# Fitting a nanobody to phosphoserine phosphatase

A phenylalanine stands out on one strand of phosphoserine phosphatase from Negativicutes, an aromatic ring in a neighbourhood of cysteines and charged side chains. This enzyme is our target, and our binder is a nanobody (VHH). All structures and binding outcomes here come from computation, not measurement.

Target sequence: MGEISLQESIYAFDLDGTITRKETLPVLATALGVDAEIALLTRLTMEGKLDFQQSFKLRYCVLRNLPIGKIHDIMEEIPLDSAIEEFIKENRDACAIVTGNLDSWIEPIVRKLGCRCFSSCEIHRPEAFVPDICFVDKGEAIRELRIDAKRVVAVGEGANDIPMLAEADIAIGYGGIHKPADEVISLADYVAQDGEELCRMLNHL

Starting nanobody: QVQLQESGGGLVQAGGSLRLSCAVSGITISSYNMYWYRQAPGKQRELVAIIFTSGYTTYADSAKGRFTISRDNTKNTVYLQMDNLKPEDTAVYYCNAQRASKNYWGQGTQVTVSS

Structure prediction before any mutation:
Amino acid sequence: MGEISLQESIYAFDLDGTITRKETLPVLATALGVDAEIALLTRLTMEGKLDFQQSFKLRYCVLRNLPIGKIHDIMEEIPLDSAIEEFIKENRDACAIVTGNLDSWIEPIVRKLGCRCFSSCEIHRPEAFVPDICFVDKGEAIRELRIDAKRVVAVGEGANDIPMLAEADIAIGYGGIHKPADEVISLADYVAQDGEELCRMLNHL
Amino acid sequence: QVQLQESGGGLVQAGGSLRLSCAVSGITISSYNMYWYRQAPGKQRELVAIIFTSGYTTYADSAKGRFTISRDNTKNTVYLQMDNLKPEDTAVYYCNAQRASKNYWGQGTQVTVSS
Repeated sequence: MGEISLQESIYAFDLDGTITRKETLPVLATALGVDAEIALLTRLTMEGKLDFQQSFKLRYCVLRNLPIGKIHDIMEEIPLDSAIEEFIKENRDACAIVTGNLDSWIEPIVRKLGCRCFSSCEIHRPEAFVPDICFVDKGEAIRELRIDAKRVVAVGEGANDIPMLAEADIAIGYGGIHKPADEVISLADYVAQDGEELCRMLNHL
Repeated sequence: QVQLQESGGGLVQAGGSLRLSCAVSGITISSYNMYWYRQAPGKQRELVAIIFTSGYTTYADSAKGRFTISRDNTKNTVYLQMDNLKPEDTAVYYCNAQRASKNYWGQGTQVTVSS
């Protein structure tokens, strides 16, 4: 292996609502004219009436009707937090994205940032009409990152980020679109109000 | 357990071609997104090409039109066909397999393109 050495810190970020300034799936849904339907599935999930993985599979089945090239064009235009984007680009080897979103869909964002990414992925089987989804285990992703670092700092906002925040050496609650969930605030070592404050914290840690 | 072994690198004159291979054991490549990265001395590692489990391929701008990623699931092997090579393609090329939280790297193979 090349010049890879043990990092002092690795910084792990959720994607949607942490790095991005918009939720990616609602933006895709607008392009198909199914915003209301996708919002309904999202709301039912937030209300505990659908489990996250089943809700994601339903939304995937709808949104996959967009050609992949169109999905990529839309993803390319999604605004990122400029402070976080700059931090990641300046520290690519020390940063990682950890997201439940789909690897093939978010590829343009990951390429723009240039750091490694742990994400959910499609599983194609010859006998199936629709691919299945292998969902990321965010806790396992943090354990994997610790192999390369003395400590891992994790940044997230939602209840689904608890596994990575719990595994990290330092947990930071931050939501650029929504405030962090109460569970996240209770677990977090720090809470940031905006991307500039977040990056100042990361630089001092 | 999991091993990714690159081969096919070497010295080639500008305008030439090389085919890199990545032989994989311990996992089934059809269930993984497969990547080629490269790293030139003194530079950060950069993505070259991806083949997703769906078969969809994508390329860095520097590779488009010249490089082709492919896989042979029966041989559990990933390839990078590199045509019209330029001196700036000189680097160590790495094979990488990713699925959700799993991330495996090869040892790399040196490609040197001379003027």

Residues are numbered sequentially along each chain, not by an antibody scheme. Each candidate is made from the running best and compared with it, beginning with the starting nanobody.

## 1. Y56R

The binder's Y56, in the CDR2 loop, rests against the target's H72. What happens if arginine takes its place?

Prediction: The substitution is expected to reduce affinity. No reliable binding pose emerges, so new contacts cannot be read. A flexible, charged chain may be a poor substitute for a flat ring.

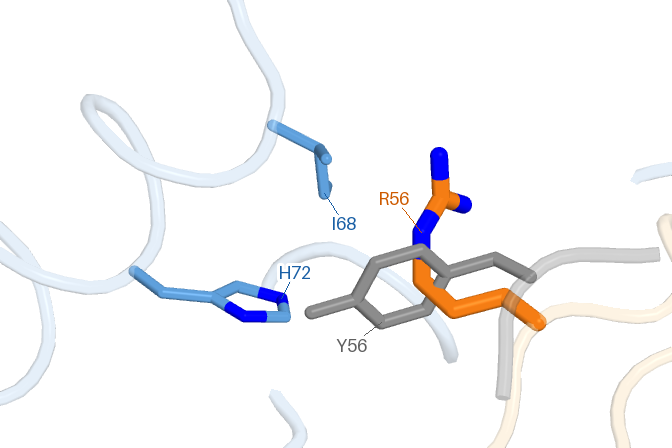
Y56R near target I68 and H72, with the old side chain gray, the new one orange and target residues blue. Dashes in these pictures mark polar contacts in a single prediction; a bond that most other predictions lack is treated as absent in the text.

## 2. I50V

In CDR2, I50 only grazes the target's E107. Does trimming it to valine matter?

Prediction: Affinity is expected to stay about the same, and the running best keeps isoleucine. Valine holds no steady contact. Elsewhere, binder K102 gains a salt bridge with target E140, while binder K64 approaches the like charge of target R111, effects that may cancel.

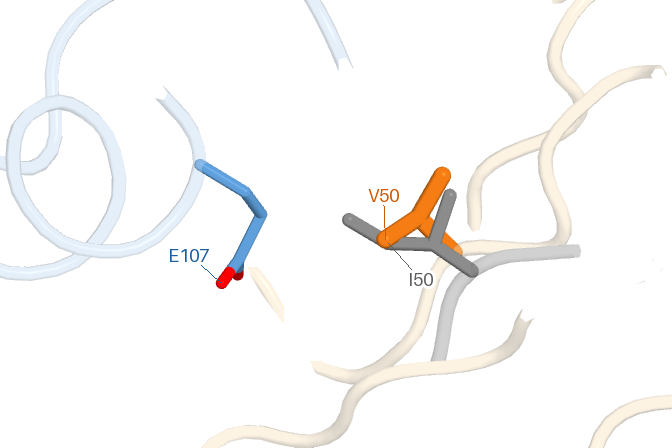
I50V beside target E107.

## 3. F52G

The ring of F52, also in CDR2, lies against the target's D103, S104 and E107. What if glycine removes the side chain altogether?

Prediction: Reduced affinity is expected, and the nanobody cannot be placed with confidence. Glycine probably gives up useful packing and may loosen the loop as well.

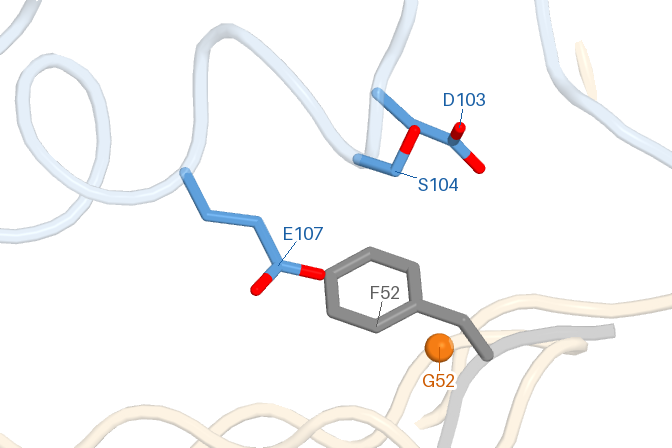
F52G with target D103, S104 and E107.

## 4. F52V

Can valine, a small branched hydrophobic residue, take over from F52 against target D103, S104 and E107?

Prediction: This too is expected to reduce affinity. The pose is uncertain, but valine plausibly lacks the reach and flat face of the ring.

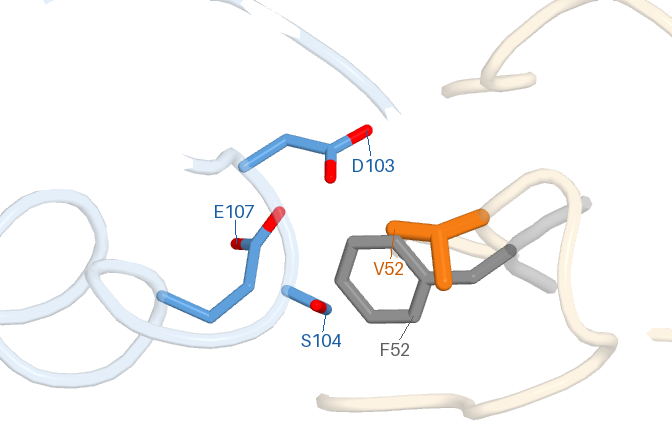
F52V with target D103, S104 and E107.

## 5. I50R

Return to the binder's I50 and its glancing contact with target E107. What does a positive arginine do near that acid?

Prediction: It is expected to reduce affinity. No dependable pose is found, and so there is no evidence of a salt bridge. Since valine is tolerated, the position may prefer a compact, nonpolar side chain.

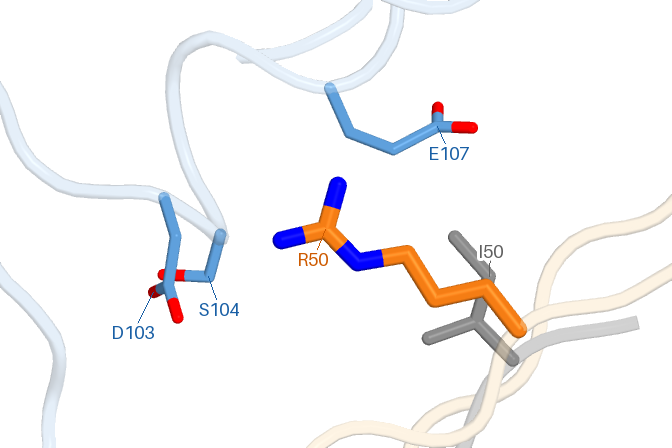
I50R near target D103, S104 and E107.

## 6. N33K

In CDR1, N33 forms a hydrogen bond with the target's D103. How does lysine fare opposite this aspartate?

Prediction: Lower affinity is expected, with the binding geometry unresolved. Opposite charges pair well only when they can be positioned to meet, and a long, charged chain may not fit here.

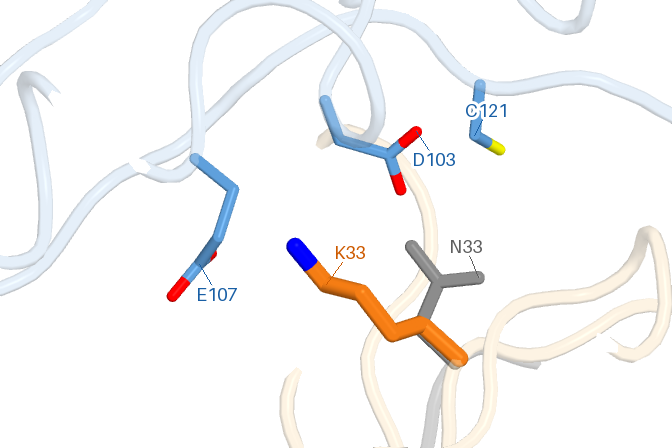
N33K near target D103, E107 and C121.

## 7. S54N

The small S54 of CDR2 sits against target H124. What follows from asparagine, still polar but larger?

Prediction: The candidate is expected to lose affinity. It has no trustworthy pose to explain why, though space at this part of the loop may be limited.

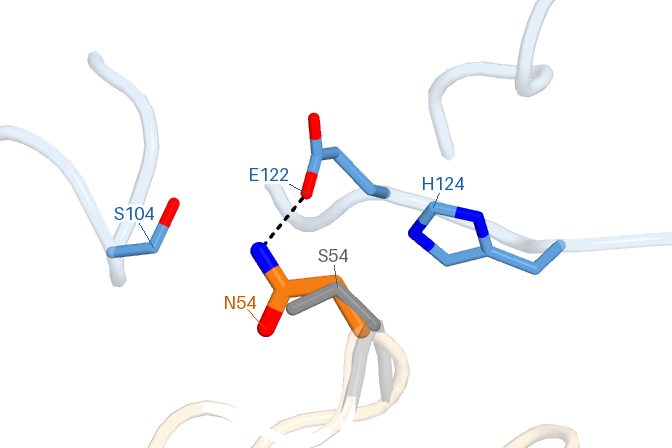
S54N near target S104, E122 and H124.

## 8. T58L

T58 in CDR2 touches the target's E107 and hydrogen-bonds to its R111. How does leucine compare?

Prediction: Leucine is expected to reduce affinity, and its contacts cannot be assigned. It has no hydroxyl for hydrogen bonding, which is a likely cost between two charged neighbours.

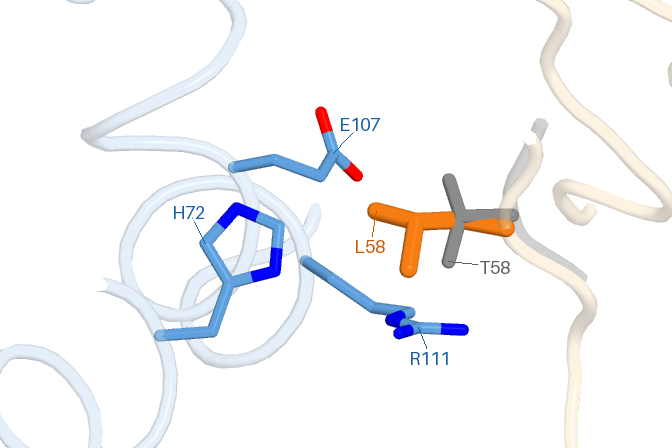
T58L with target H72, E107 and R111.

## 9. N33E

Consider again the binder's N33, hydrogen-bonded to target D103. What does a negative glutamate do here?

Prediction: A reduction in affinity is expected, without a settled pose. Repulsion from D103 is possible, but lysine also loses, so long, charged side chains of either sign may be unwelcome.

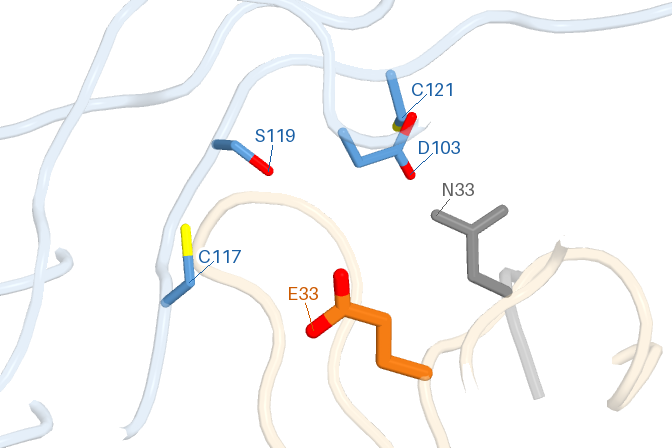
N33E near target D103, C117, S119 and C121.

## 10. T58E

The binder's T58 meets both an acid and a base on the target, E107 and R111. Which way does glutamate tip the balance?

Prediction: The substitution is expected to reduce affinity and leaves the pose in doubt. E107 may repel it, although the leucine result suggests a broader preference for something small and polar.

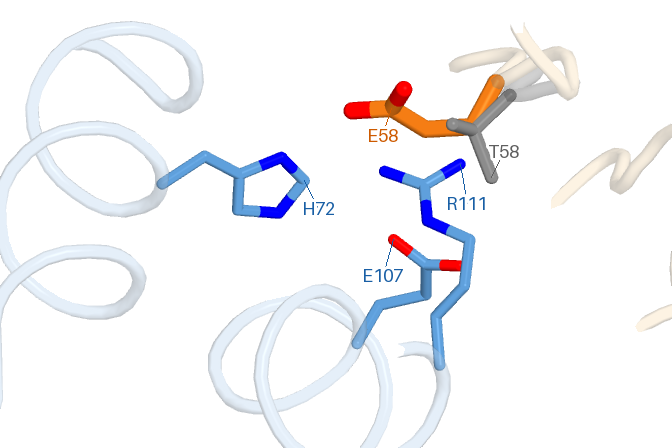
T58E with target H72, E107 and R111.

## 11. F52H

Histidine keeps an aromatic ring where F52 meets target D103, S104 and E107. How does one ring compare with the other?

Prediction: Histidine is expected to reduce affinity, and no convincing placement is found. Its ring is smaller and more polar, so size and hydrophobicity probably matter along with flatness.

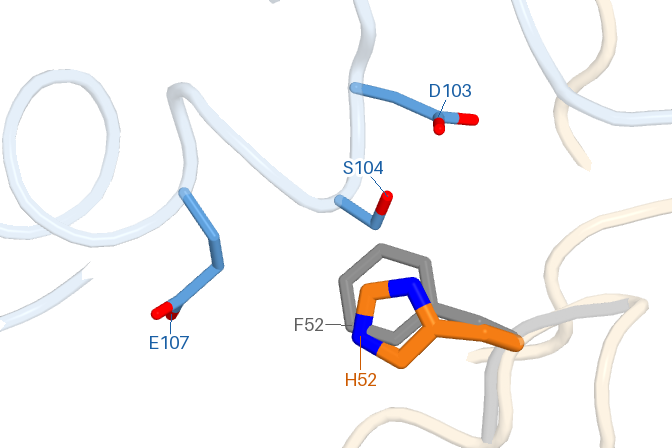
F52H laid onto the earlier design's pose, with target D103, S104 and E107.

## 12. K102H

In CDR3, K102 just brushes the target's E140. What changes with histidine?

Prediction: Expected affinity is essentially unchanged, so the starting nanobody remains the running best. H102 makes no lasting contact with the target, and the lysine probably has little to lose.

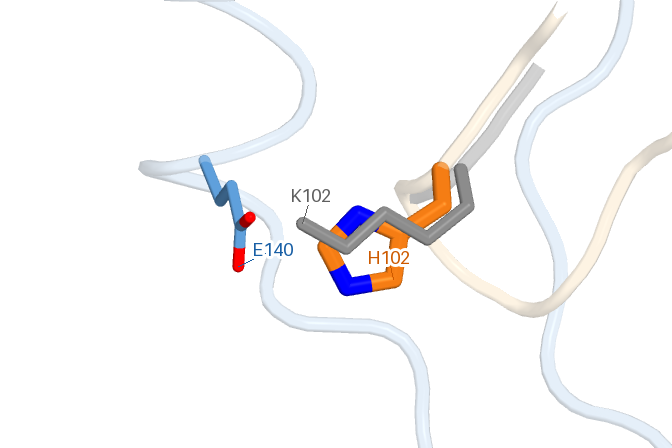
K102H beside target E140.

## 13. R99H

R99 in CDR3 lies against the target's C121 and C134, both in strands. What does histidine do in its place?

Prediction: R99H is expected to enhance affinity, and this candidate becomes the running best. H99 keeps the contact with C121. In the binder's framework, Q39 gains a hydrogen bond to target S5, while Y94 bonds to the backbone of target E3 and leans on I4.

A compact, mostly neutral ring may suit the cysteine surface better than a long cation. Gains so far from the substitution also suggest that the whole nanobody sits differently.

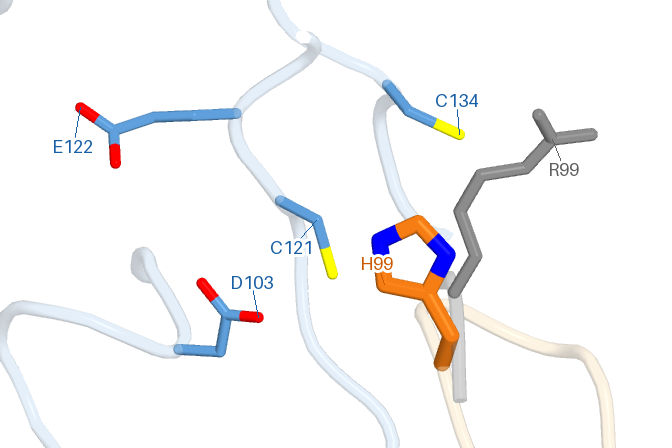
R99H near target D103, C121, E122 and C134.

## 14. F52V

With R99H carried forward, the binder's F52 lies against E107, V110 and R111 on a target helix. How does valine do in this setting?

Prediction: It is expected to reduce affinity sharply, and no reliable pose remains. A short side chain probably cannot span the helix surface that the ring covers.

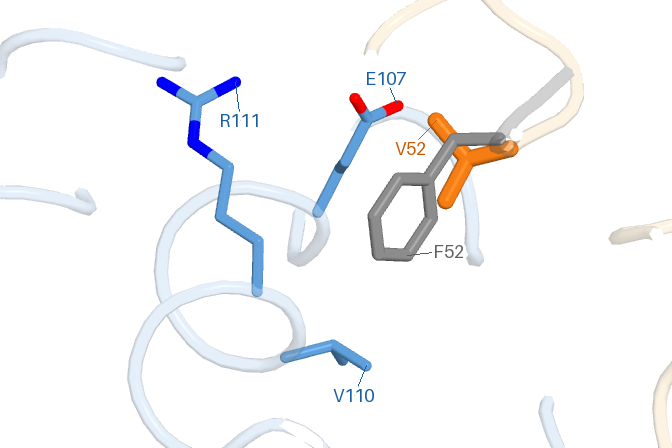
F52V laid onto the earlier design's pose, with target E107, V110 and R111.

## 15. N33I

In the running best, N33 no longer has a steady partner on the target. Does a change to isoleucine make a difference?

Prediction: Enhanced affinity is expected, making N33I/R99H the running best. I33 has no steady partner either. Binder Y35 gains a hydrogen bond to the backbone of target C117, while binder Q98 loses its own bond there and its contact with target R116. Binder Q39 picks up target I4 and the backbone of S5.

Direct contacts do not explain the gain. Isoleucine may help settle the binder's loops in a way that lysine and glutamate, tried on the starting design, do not.

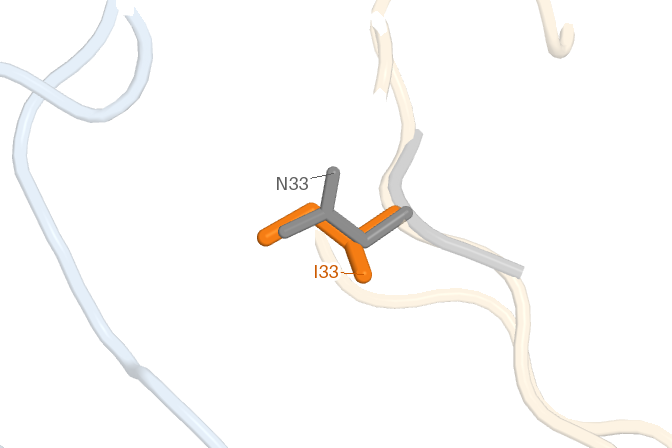
N33I, with no target residue close enough to be drawn.

## 16. A100S

A100 in CDR3 lightly touches the target's F118, S119, C121, C134 and V136. What is the effect of adding a hydroxyl?

Prediction: Little change in affinity is expected, and the running best keeps alanine. Serine hydrogen-bonds to the backbone of target F135, but that bond may only repay the cost of taking both groups out of water.

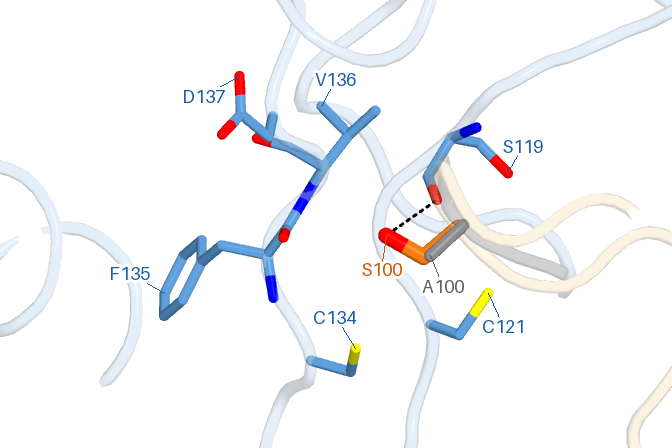
A100S among target S119, C121, C134, F135, V136 and D137.

## 17. Q98I

Q98 in CDR3 rests on the target's F118, the phenylalanine we began with. What happens when isoleucine replaces it?

Prediction: The substitution is expected to enhance affinity greatly, and it joins the running best. I98 packs against both R116 and F118 of the target. Binder Y37 gains a hydrogen bond to R116, as binder N103 gives up its own and settles against target F118 and E144. Binder Q39 loses contact with target I4, and binder S101 loses a hydrogen bond to target E140.

A branched hydrocarbon probably matches the ring and the nonpolar stem of the arginine better than a polar amide does.

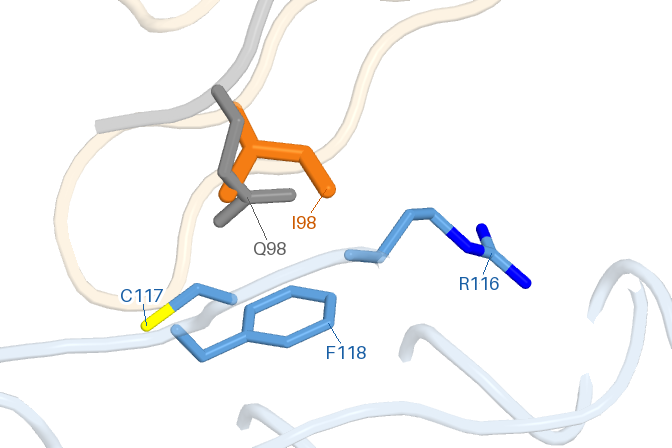
Q98I with target R116, C117 and F118.

## 18. F52L

The binder's F52 still covers target E107, V110 and R111. Can leucine, hydrophobic and longer than valine, do the same job?

Prediction: Leucine is expected to reduce affinity, so phenylalanine stays. L52 keeps only the contact with E107, suggesting that it takes the broad ring to reach V110 and R111.

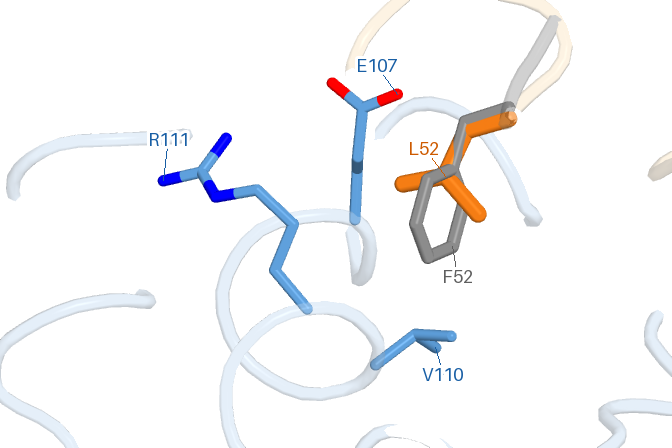
F52L with target E107, V110 and R111.

## What does this target want from a binder?

The best design overall is N33I/Q98I/R99H. It has a confidently modelled interface and is expected to have far higher affinity than the start.

Final nanobody: QVQLQESGGGLVQAGGSLRLSCAVSGITISSYIMYWYRQAPGKQRELVAIIFTSGYTTYADSAKGRFTISRDNTKNTVYLQMDNLKPEDTAVYYCNAIHASKNYWGQGTQVTVSS

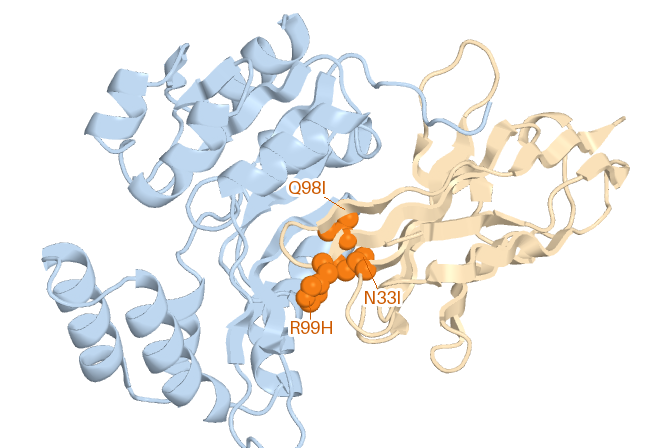
The final complex, with the target pale blue, the binder pale orange and the side chains of N33I/Q98I/R99H as orange spheres.

Along the target's strands, the predictions favor compact side chains with little or no charge: isoleucine at binder position 98 against R116 and F118, and histidine at 99 against C121. The binder's Y35 and Y37 add hydrogen bonds to the target's C117 backbone and R116, respectively. Isoleucine is also favored at binder position 33, apparently indirectly.

On the target helix bearing E107, V110 and R111, the predictions favor a large hydrophobic ring at binder position 52, where phenylalanine outdoes glycine, valine, histidine and leucine. Beside it, binder S54 hydrogen-bonds to E107 and binder Y56 lies against R111.

The framework shares the modelled interface, although no substitution tests it. Its R45, Y94 and W105 gather around target I4, and R45 forms a salt bridge with target D148.

The predictions argue against shrinking the binder's F52 and, at least in the starting design, against charges at 33, 50, 56 and 58 or added bulk at 54 and 58. Despite the many charges on this target, they favor close, largely nonpolar packing supported by hydrogen bonds.